The starting design is a 63-residue minibinder that lays two helices against the strands and loops of a PepSY-like domain-containing protein from Flavobacterium.

Target sequence: MKLHKILTLLFVASSFLANAQQKQKIKKLPPEATTFLEANFKGVEIQEIHKEAEGTTFKYEVKLANGTEVEFNNRGRWKEIESRTLSLPTTMLQPSVGQYISKNYPNAKVTEIKKGVRFNFVKINDAIKLQFDSEGNFYRIYEEN

Starting binder sequence: GLTPAQRRAFRALARLLDRISSSLLRFVRANKGNPDPGVQAAIRRGYRVVDVIEKILNEMDDL

Co-folded model of the target and the binder:
């Protein structure tokens, strides 16, 4: 009897710790995130949605059927988009971003897009990170120090 | 959560940081062709401060 209660408590504690340390698979996104996916990834099925703790808040991580991954903040605003299999659209950014890339890097594959407050970042060929201002003007090639 | 007054104050601080970043970027653009080593060092520091401000603004935006 005492051993059974101890094993039950350990099992419950282990399950609790595992849940606290892992992504939670969920079914639903905030409406802003759903709207974003419909606008920029029309016709692409959602494969998985995860909710993950991040400091004192959380984020949503979405895996799409075409291998694209999209991260949203807790309010459903997009923050990061990645793909290893396709060139990402830049339709969520100002049109001049796509125009710049087409002109200066005509065969580049867009592998990551990251949203910031003042800048957006577009990684091409999993190698070169381009920095654009919020109006879509090219700023520089970003180099991490 | 933040009160409406606290949220307004937070946004005002974010706008101040935005103005500082804009001023630094104007300096960088105006001076990036100047070969003086001191000017080029100031430009590099300017980029670093702009990057720090971006990180701060991103943290504030999550609130």
């Amino acid at each position: 009897m005492k051993l059974h209660k101890i094993l039950t408590l350990l099992f419950v504690a282990s399950s609790f710790l595992a849940n606290a340390q892992q992504k939670q698979k969920i079914k639903k996104l905030p409406p802003e995130a759903t709207t974003f996916l419909e606008a920029n990834f029309k016709g692409v099925e959602i494969q998985e949605i995860h909710k993950e703790a991040e400091g004192t808040t959380f984020k949503y991580e979405v895996k799409l059927a075409n291998g694209t991954e999209v991260e949203f903040n807790n309010r459903g605003r997009w923050k990061e988009i990645e793909s290893r299999t396709l060139s990402l659209p830049t339709t969520m950014l100002q049109p001049s971003v796509g125009q710049y890339i087409s002109k200066n890097y005509p065969n580049a594959k867009v592998t990551e897009i990251k949203k910031g407050v003042r800048f957006n970042f577009v990684k091409i060929n999993d190698a070169i990170k381009l920095q654009f201002d919020s109006e879509g003007n090219f700023y520089r090639i970003y180099e991490e120090n | 959560g933040l009160t409406p007054a606290q949220r307004r104050a937070f946004r005002a601080l974010a706008r101040l940081l935005d103005r500082i970043s804009s001023s630094l970027l104007r300096f960088v653009r105006a001076n990036k062709g100047n070969p003086d080593p001191g000017v080029q060092a100031a430009i590099r520091r300017g980029y670093r401060v702009v990057d720090v401000i971006e990180k701060i603004l991103n943290e504030m935006d999550d609130l």

All structures and binding changes here come from structure prediction, and none is a laboratory measurement.

On the binder's first helix, D18 forms a salt bridge with target R118, S21 and S22 hydrogen-bond to the same arginine, and L25 rests against target F119 and Y139. On the second helix, E54 lies along target G116 to F119 and hydrogen-bonds to the backbone of V117 and R118. To one side, binder Y47 meets target Y139 and R140, binder V50 covers target F119, and binder D51 pairs with target R140. To the other, binder L57, N58 and D61 gather around target V117. Every mutation is in the binder and is made on the baseline, the best design so far.

The mutant E54I is expected to be a weaker binder than the start. Isoleucine cannot take over the glutamate's hydrogen bonds to the backbone of target V117 and R118, which may be why the binder no longer docks reliably.

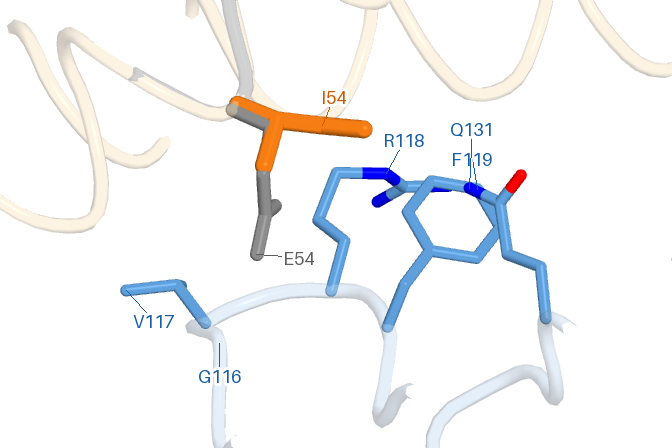
E54I near target G116 to F119, with the old side chain in gray, the new one in orange and target residues in blue. Dashes in these pictures mark polar contacts in a single prediction; only those that persist from model to model count as bonds in the text.

With S21T, computed binding stays about level. Threonine still touches target R118 but lacks the serine's hydrogen bond. Binder D18 also loses its backbone hydrogen bond to that arginine, and binder L57 its contact with it, so these interactions seem dispensable. The baseline keeps S21.

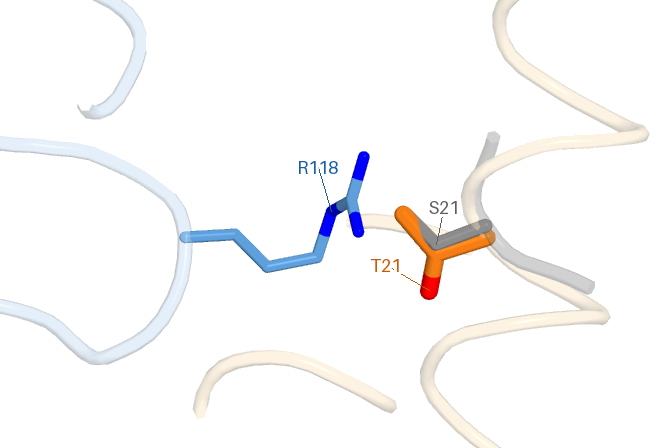
S21T beside target R118.

E54P is predicted to weaken binding, and no trustworthy pose emerges. Proline removes the carboxylate that holds the target loop and probably distorts the second helix as well.

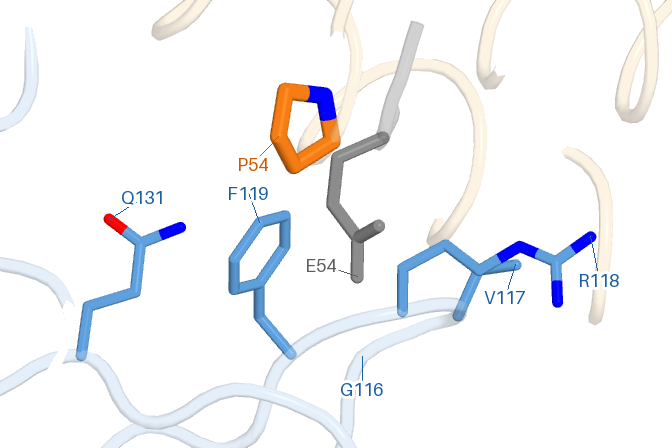
E54P with target G116 to F119 and Q131.

For E54Y, computed binding goes down and the binder's placement is again uncertain. Tyrosine can hydrogen-bond, but its hydroxyl sits on a bulky ring and presumably cannot reach the target backbone as the glutamate does. The starting design remains the baseline.

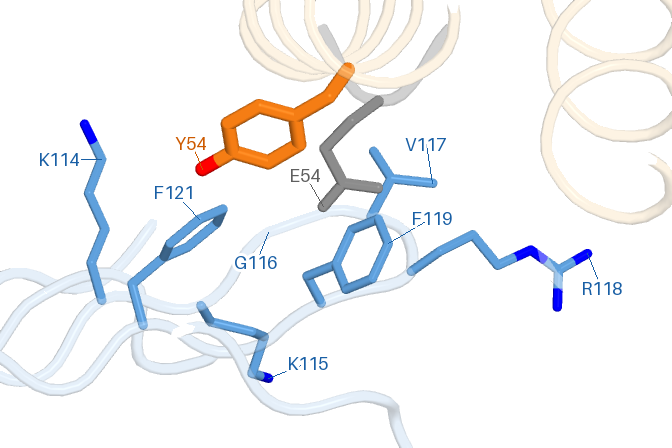
E54Y with target K114 to F119 and F121.

Q6E+N58Q is predicted to strengthen binding and becomes the baseline. Binder position 6 has no lasting contact with the target as either residue. At 58, the asparagine's hydrogen bond to the backbone of target V117 gives way to the longer glutamine lying against target G116, while binder E54 stops packing against target R118. Position 58 is the likelier source of the gain, though this mutant cannot separate the two mutations.

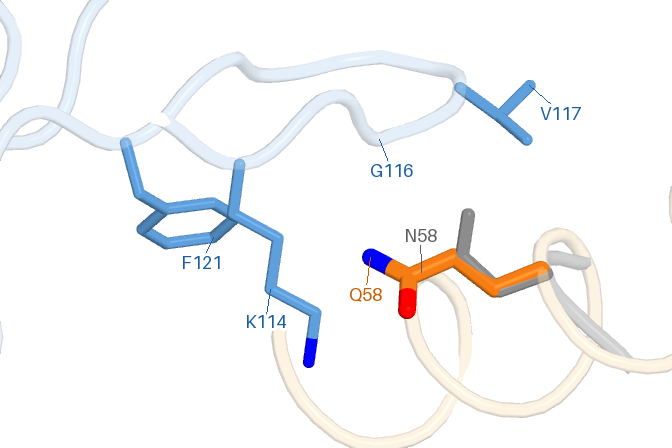
N58Q with target K114, G116, V117 and F121.

D18E+Y47F is expected to be a weaker binder than this new baseline. Binder F47 keeps the tyrosine's contacts with target Y139 and R140. Binder E18 only leans on target R118 where aspartate made a salt bridge, and binder S21 loses hold of that arginine. The disruption around R118 is a plausible cause, but a role for the missing tyrosine hydroxyl cannot be excluded.

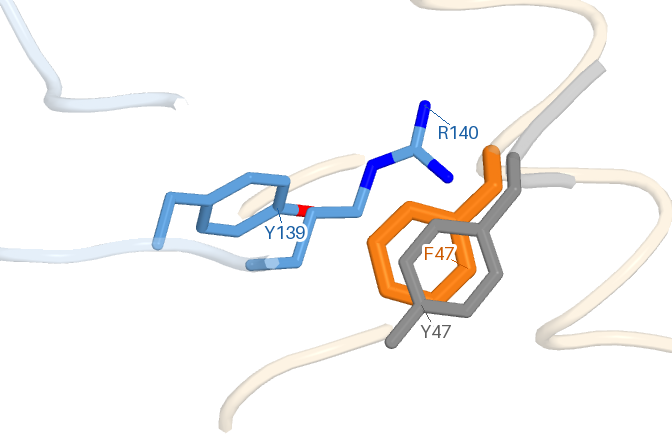
Y47F against target Y139 and R140.

D51N is predicted to diminish binding. The salt bridge with target R140 becomes a hydrogen bond from a neutral amide, and the bridge from binder R29 to target D133 disappears. Binder K55 gains a salt bridge with target E144, and binder L63 a backbone hydrogen bond to target R75, but these apparently do not compensate. A negative charge seems the better partner for R140.

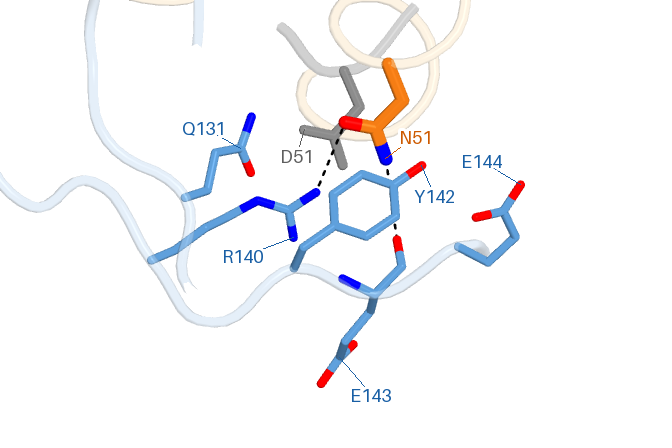
D51N with target Q131, R140 and Y142 to E144.

Computed binding goes down with A9D+L57P. In the baseline, binder A9 touches target M1 and binder L57 lies against target V117 and R118; the mutant has no dependable pose. Replacing a helical leucine with proline could cost both packing and helix shape, although the new aspartate may contribute too.

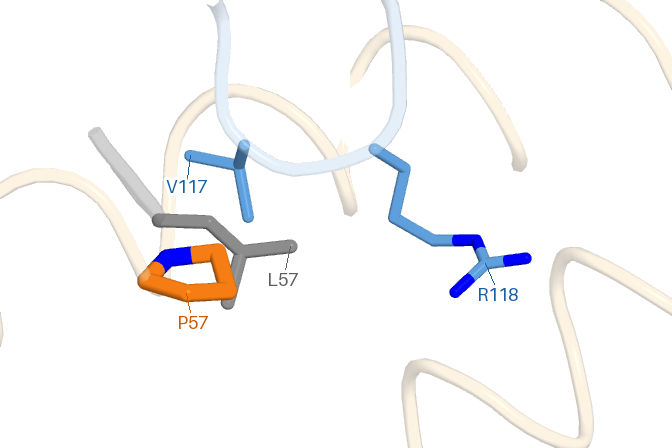
L57P next to target V117 and R118.

E54I, now made on the Q6E+N58Q baseline, is predicted to weaken binding greatly. The glutamate here bonds to the backbone of target V117 and R118 and touches target F119, and with isoleucine the binder cannot be placed reliably. Binder Q58 evidently does not make that anchor redundant.

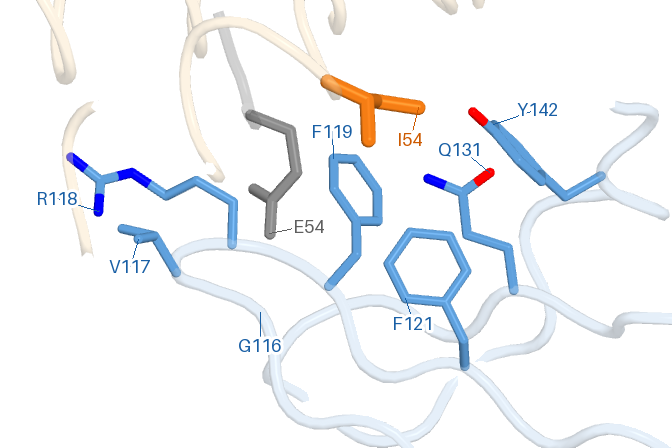
E54I with target G116 to F119, F121, Q131 and Y142.

D18I+E54R is expected to be a much weaker binder, with no convincing docked arrangement. The pair removes the acid that bridges to target R118 and reverses the charge that faces the loop backbone. Repulsion between the new arginine and target R118 is plausible, but the two effects are not separated.

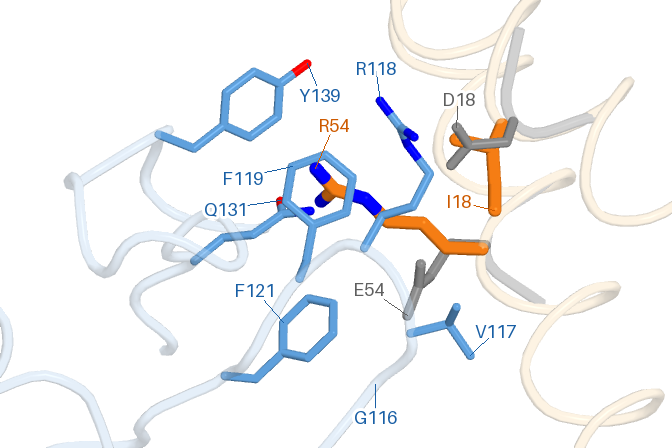
D18I and E54R with target G116 to F119, F121 and Y139.

Q58W is predicted to diminish binding sharply. Glutamine fits against target G116, whereas the tryptophan mutant finds no settled pose. Packing against glycine means approaching the backbone closely, and a large, rigid indole may not fit there.

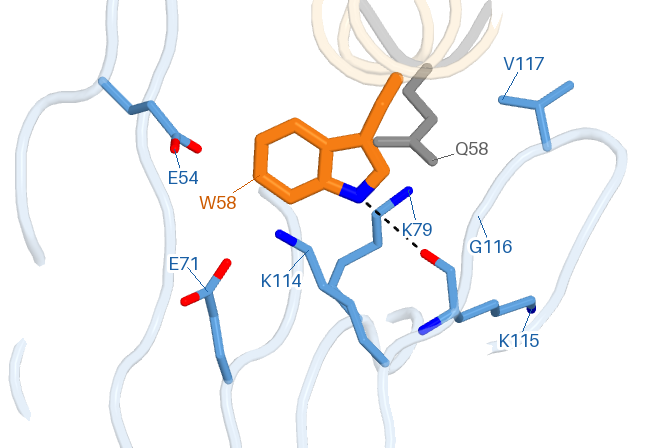
Q58W among target E54, E71, K79 and K114 to V117.

With D61R, computed binding goes up, and the mutation joins the baseline. The aspartate had a salt bridge with target K79 and a backbone hydrogen bond to target R75. Arginine gives these up, stays against target V117 and adds a hydrogen bond to the backbone of target G116. Its reach to that loop appears to be worth more than the lost charge pair, despite the basic target residues nearby.

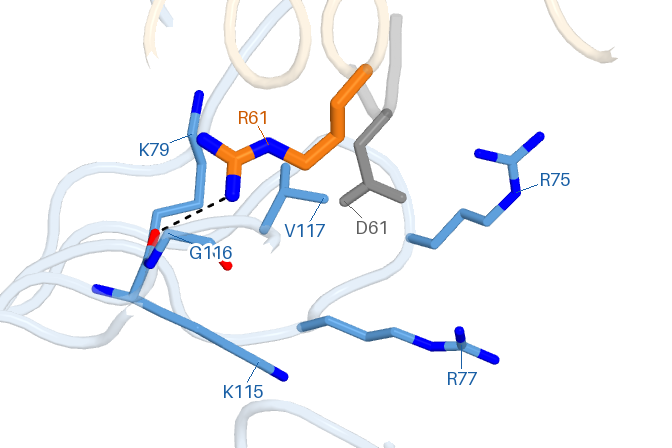
D61R with target R75, R77, K79 and K115 to V117.

V50F+L57P is predicted to weaken binding severely against the updated baseline. Binder V50 had covered target F119, and binder L57 target V117 and R118. The mutant's pose is too uncertain to read; crowding from the ring and a proline kink are both candidate causes.

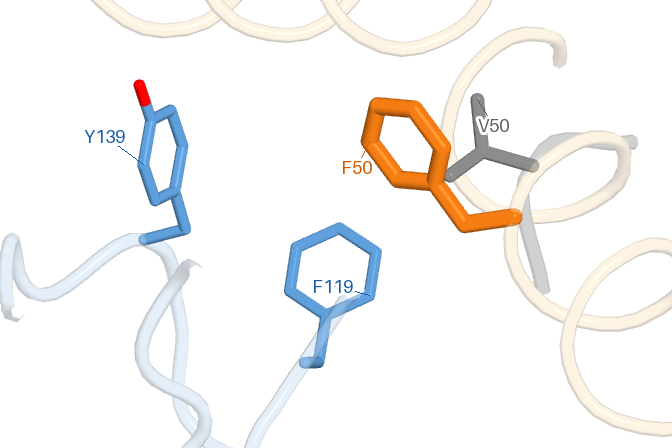
V50F near target F119 and Y139.

For L25I+E54D, computed binding goes down steeply and no reliable complex forms. In the baseline, binder L25 touches target Y139 while binder E54 grips the backbone of target V117 and R118. Aspartate keeps the charge but is one methylene shorter, so it may fail to reach. The isoleucine's share is unknown.

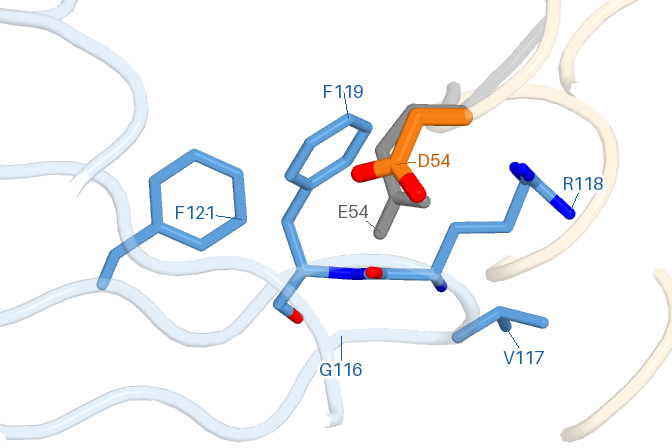
E54D with target G116 to F119 and F121.

The reversion Q58N is expected to be a far weaker binder. Asparagine trades the contact with target G116 for its old hydrogen bond to the V117 backbone. Binder E54 shifts its packing from target V117 to R118 and gains a bond to the F119 backbone, while binder R61 loses its bond to target G116. This single mutation shows that glutamine matters in the current baseline, perhaps because it lets R61 reach the loop.

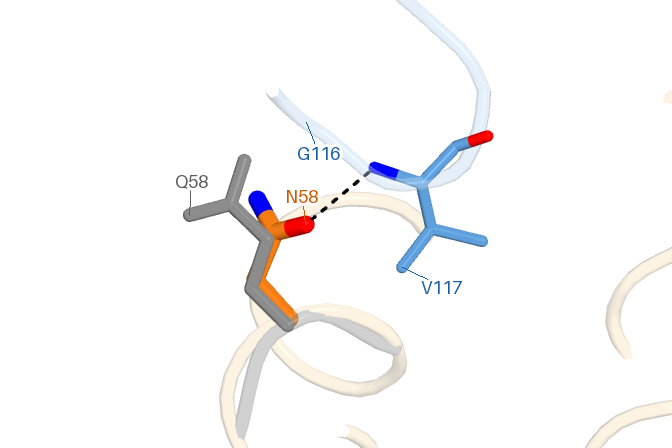
Q58N beside target G116 and V117.

V50F alone is predicted to diminish binding heavily. Valine sits against target F119, and with phenylalanine the binder has no credible placement, even without a proline at 57. The space probably suits only a compact side chain, and V50 stays.

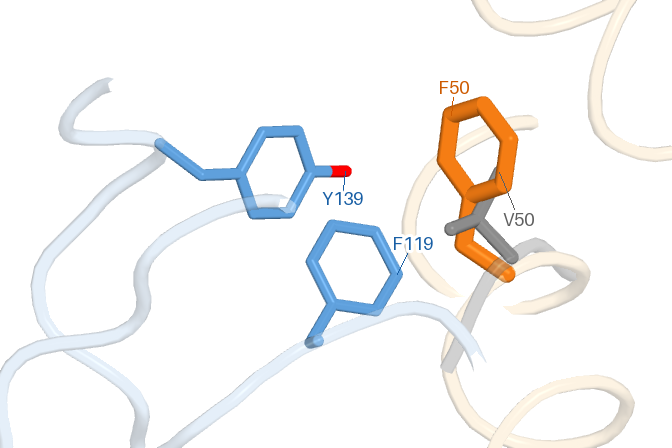
V50F with target F119 and Y139.

L25S is predicted to boost binding greatly and is carried into the baseline. Leucine rested against target Y139, which serine only grazes. Elsewhere on the first helix, binder F10 now meets target V117 and binder L17 meets target R118 and F119. Binder S21 leaves target R118, and binder D18 loses its backbone hydrogen bond to it. The likely explanation is that a smaller residue lets the helix settle differently, exchanging a local contact for broader hydrophobic packing.

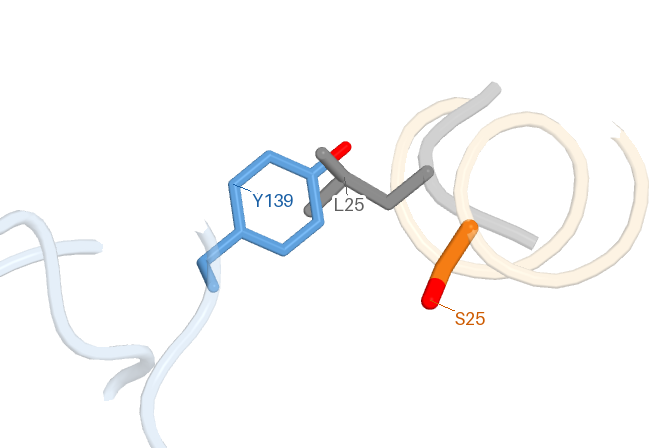
L25S beside target Y139.

A14T leaves computed binding essentially unchanged. Alanine and threonine both lie against target R118, and the added hydroxyl and methyl bring no new interaction. The baseline keeps A14.

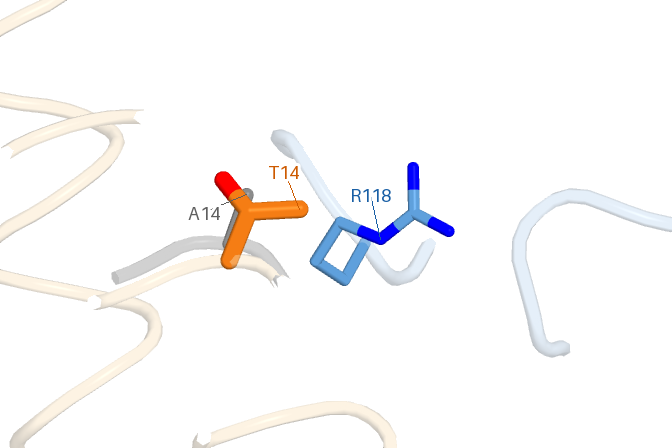
A14T next to target R118.

The best design overall is Q6E+L25S+N58Q+D61R, which has a confidently modelled interface and is expected to be a much stronger binder than the start.

Final binder sequence: GLTPAERRAFRALARLLDRISSSLSRFVRANKGNPDPGVQAAIRRGYRVVDVIEKILQEMRDL

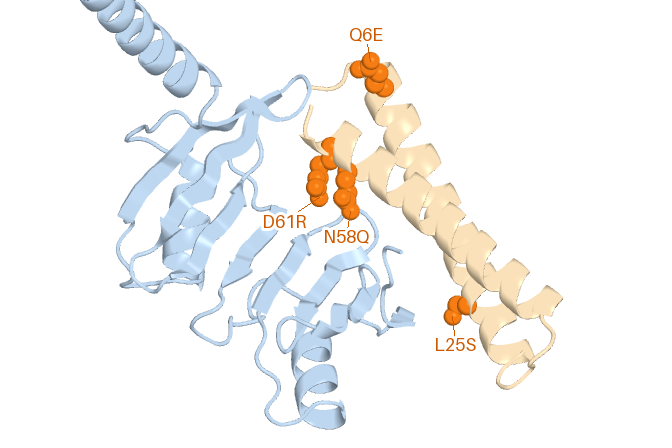
The final complex, with the target in pale blue, the binder in pale orange and the side chains that differ from the start as orange spheres.

The predictions favor a binder that holds the backbone of target K115 to R118 while covering target V117, F119 and Y139. Glutamate at binder position 54 is central, since every mutant replacing it is predicted to bind less well. Glutamine at 58 and arginine at 61 extend that hold around target G116. Acids at binder 18 and 51 pair with target R118 and R140, and in the final model binder D62 pairs with target K79.

Around these polar contacts, the favored binder has a compact valine at 50, leucine at 57 and tyrosine at 47. A small serine at 25 appears to let binder F10 and L17 join the packing, while positions 14 and 21 each tolerate threonine without gain. The predictions argue against bulky aromatics at 50 or 58, shortening 58, neutralizing 51, replacing the glutamate at 54, and putting proline in the second helix.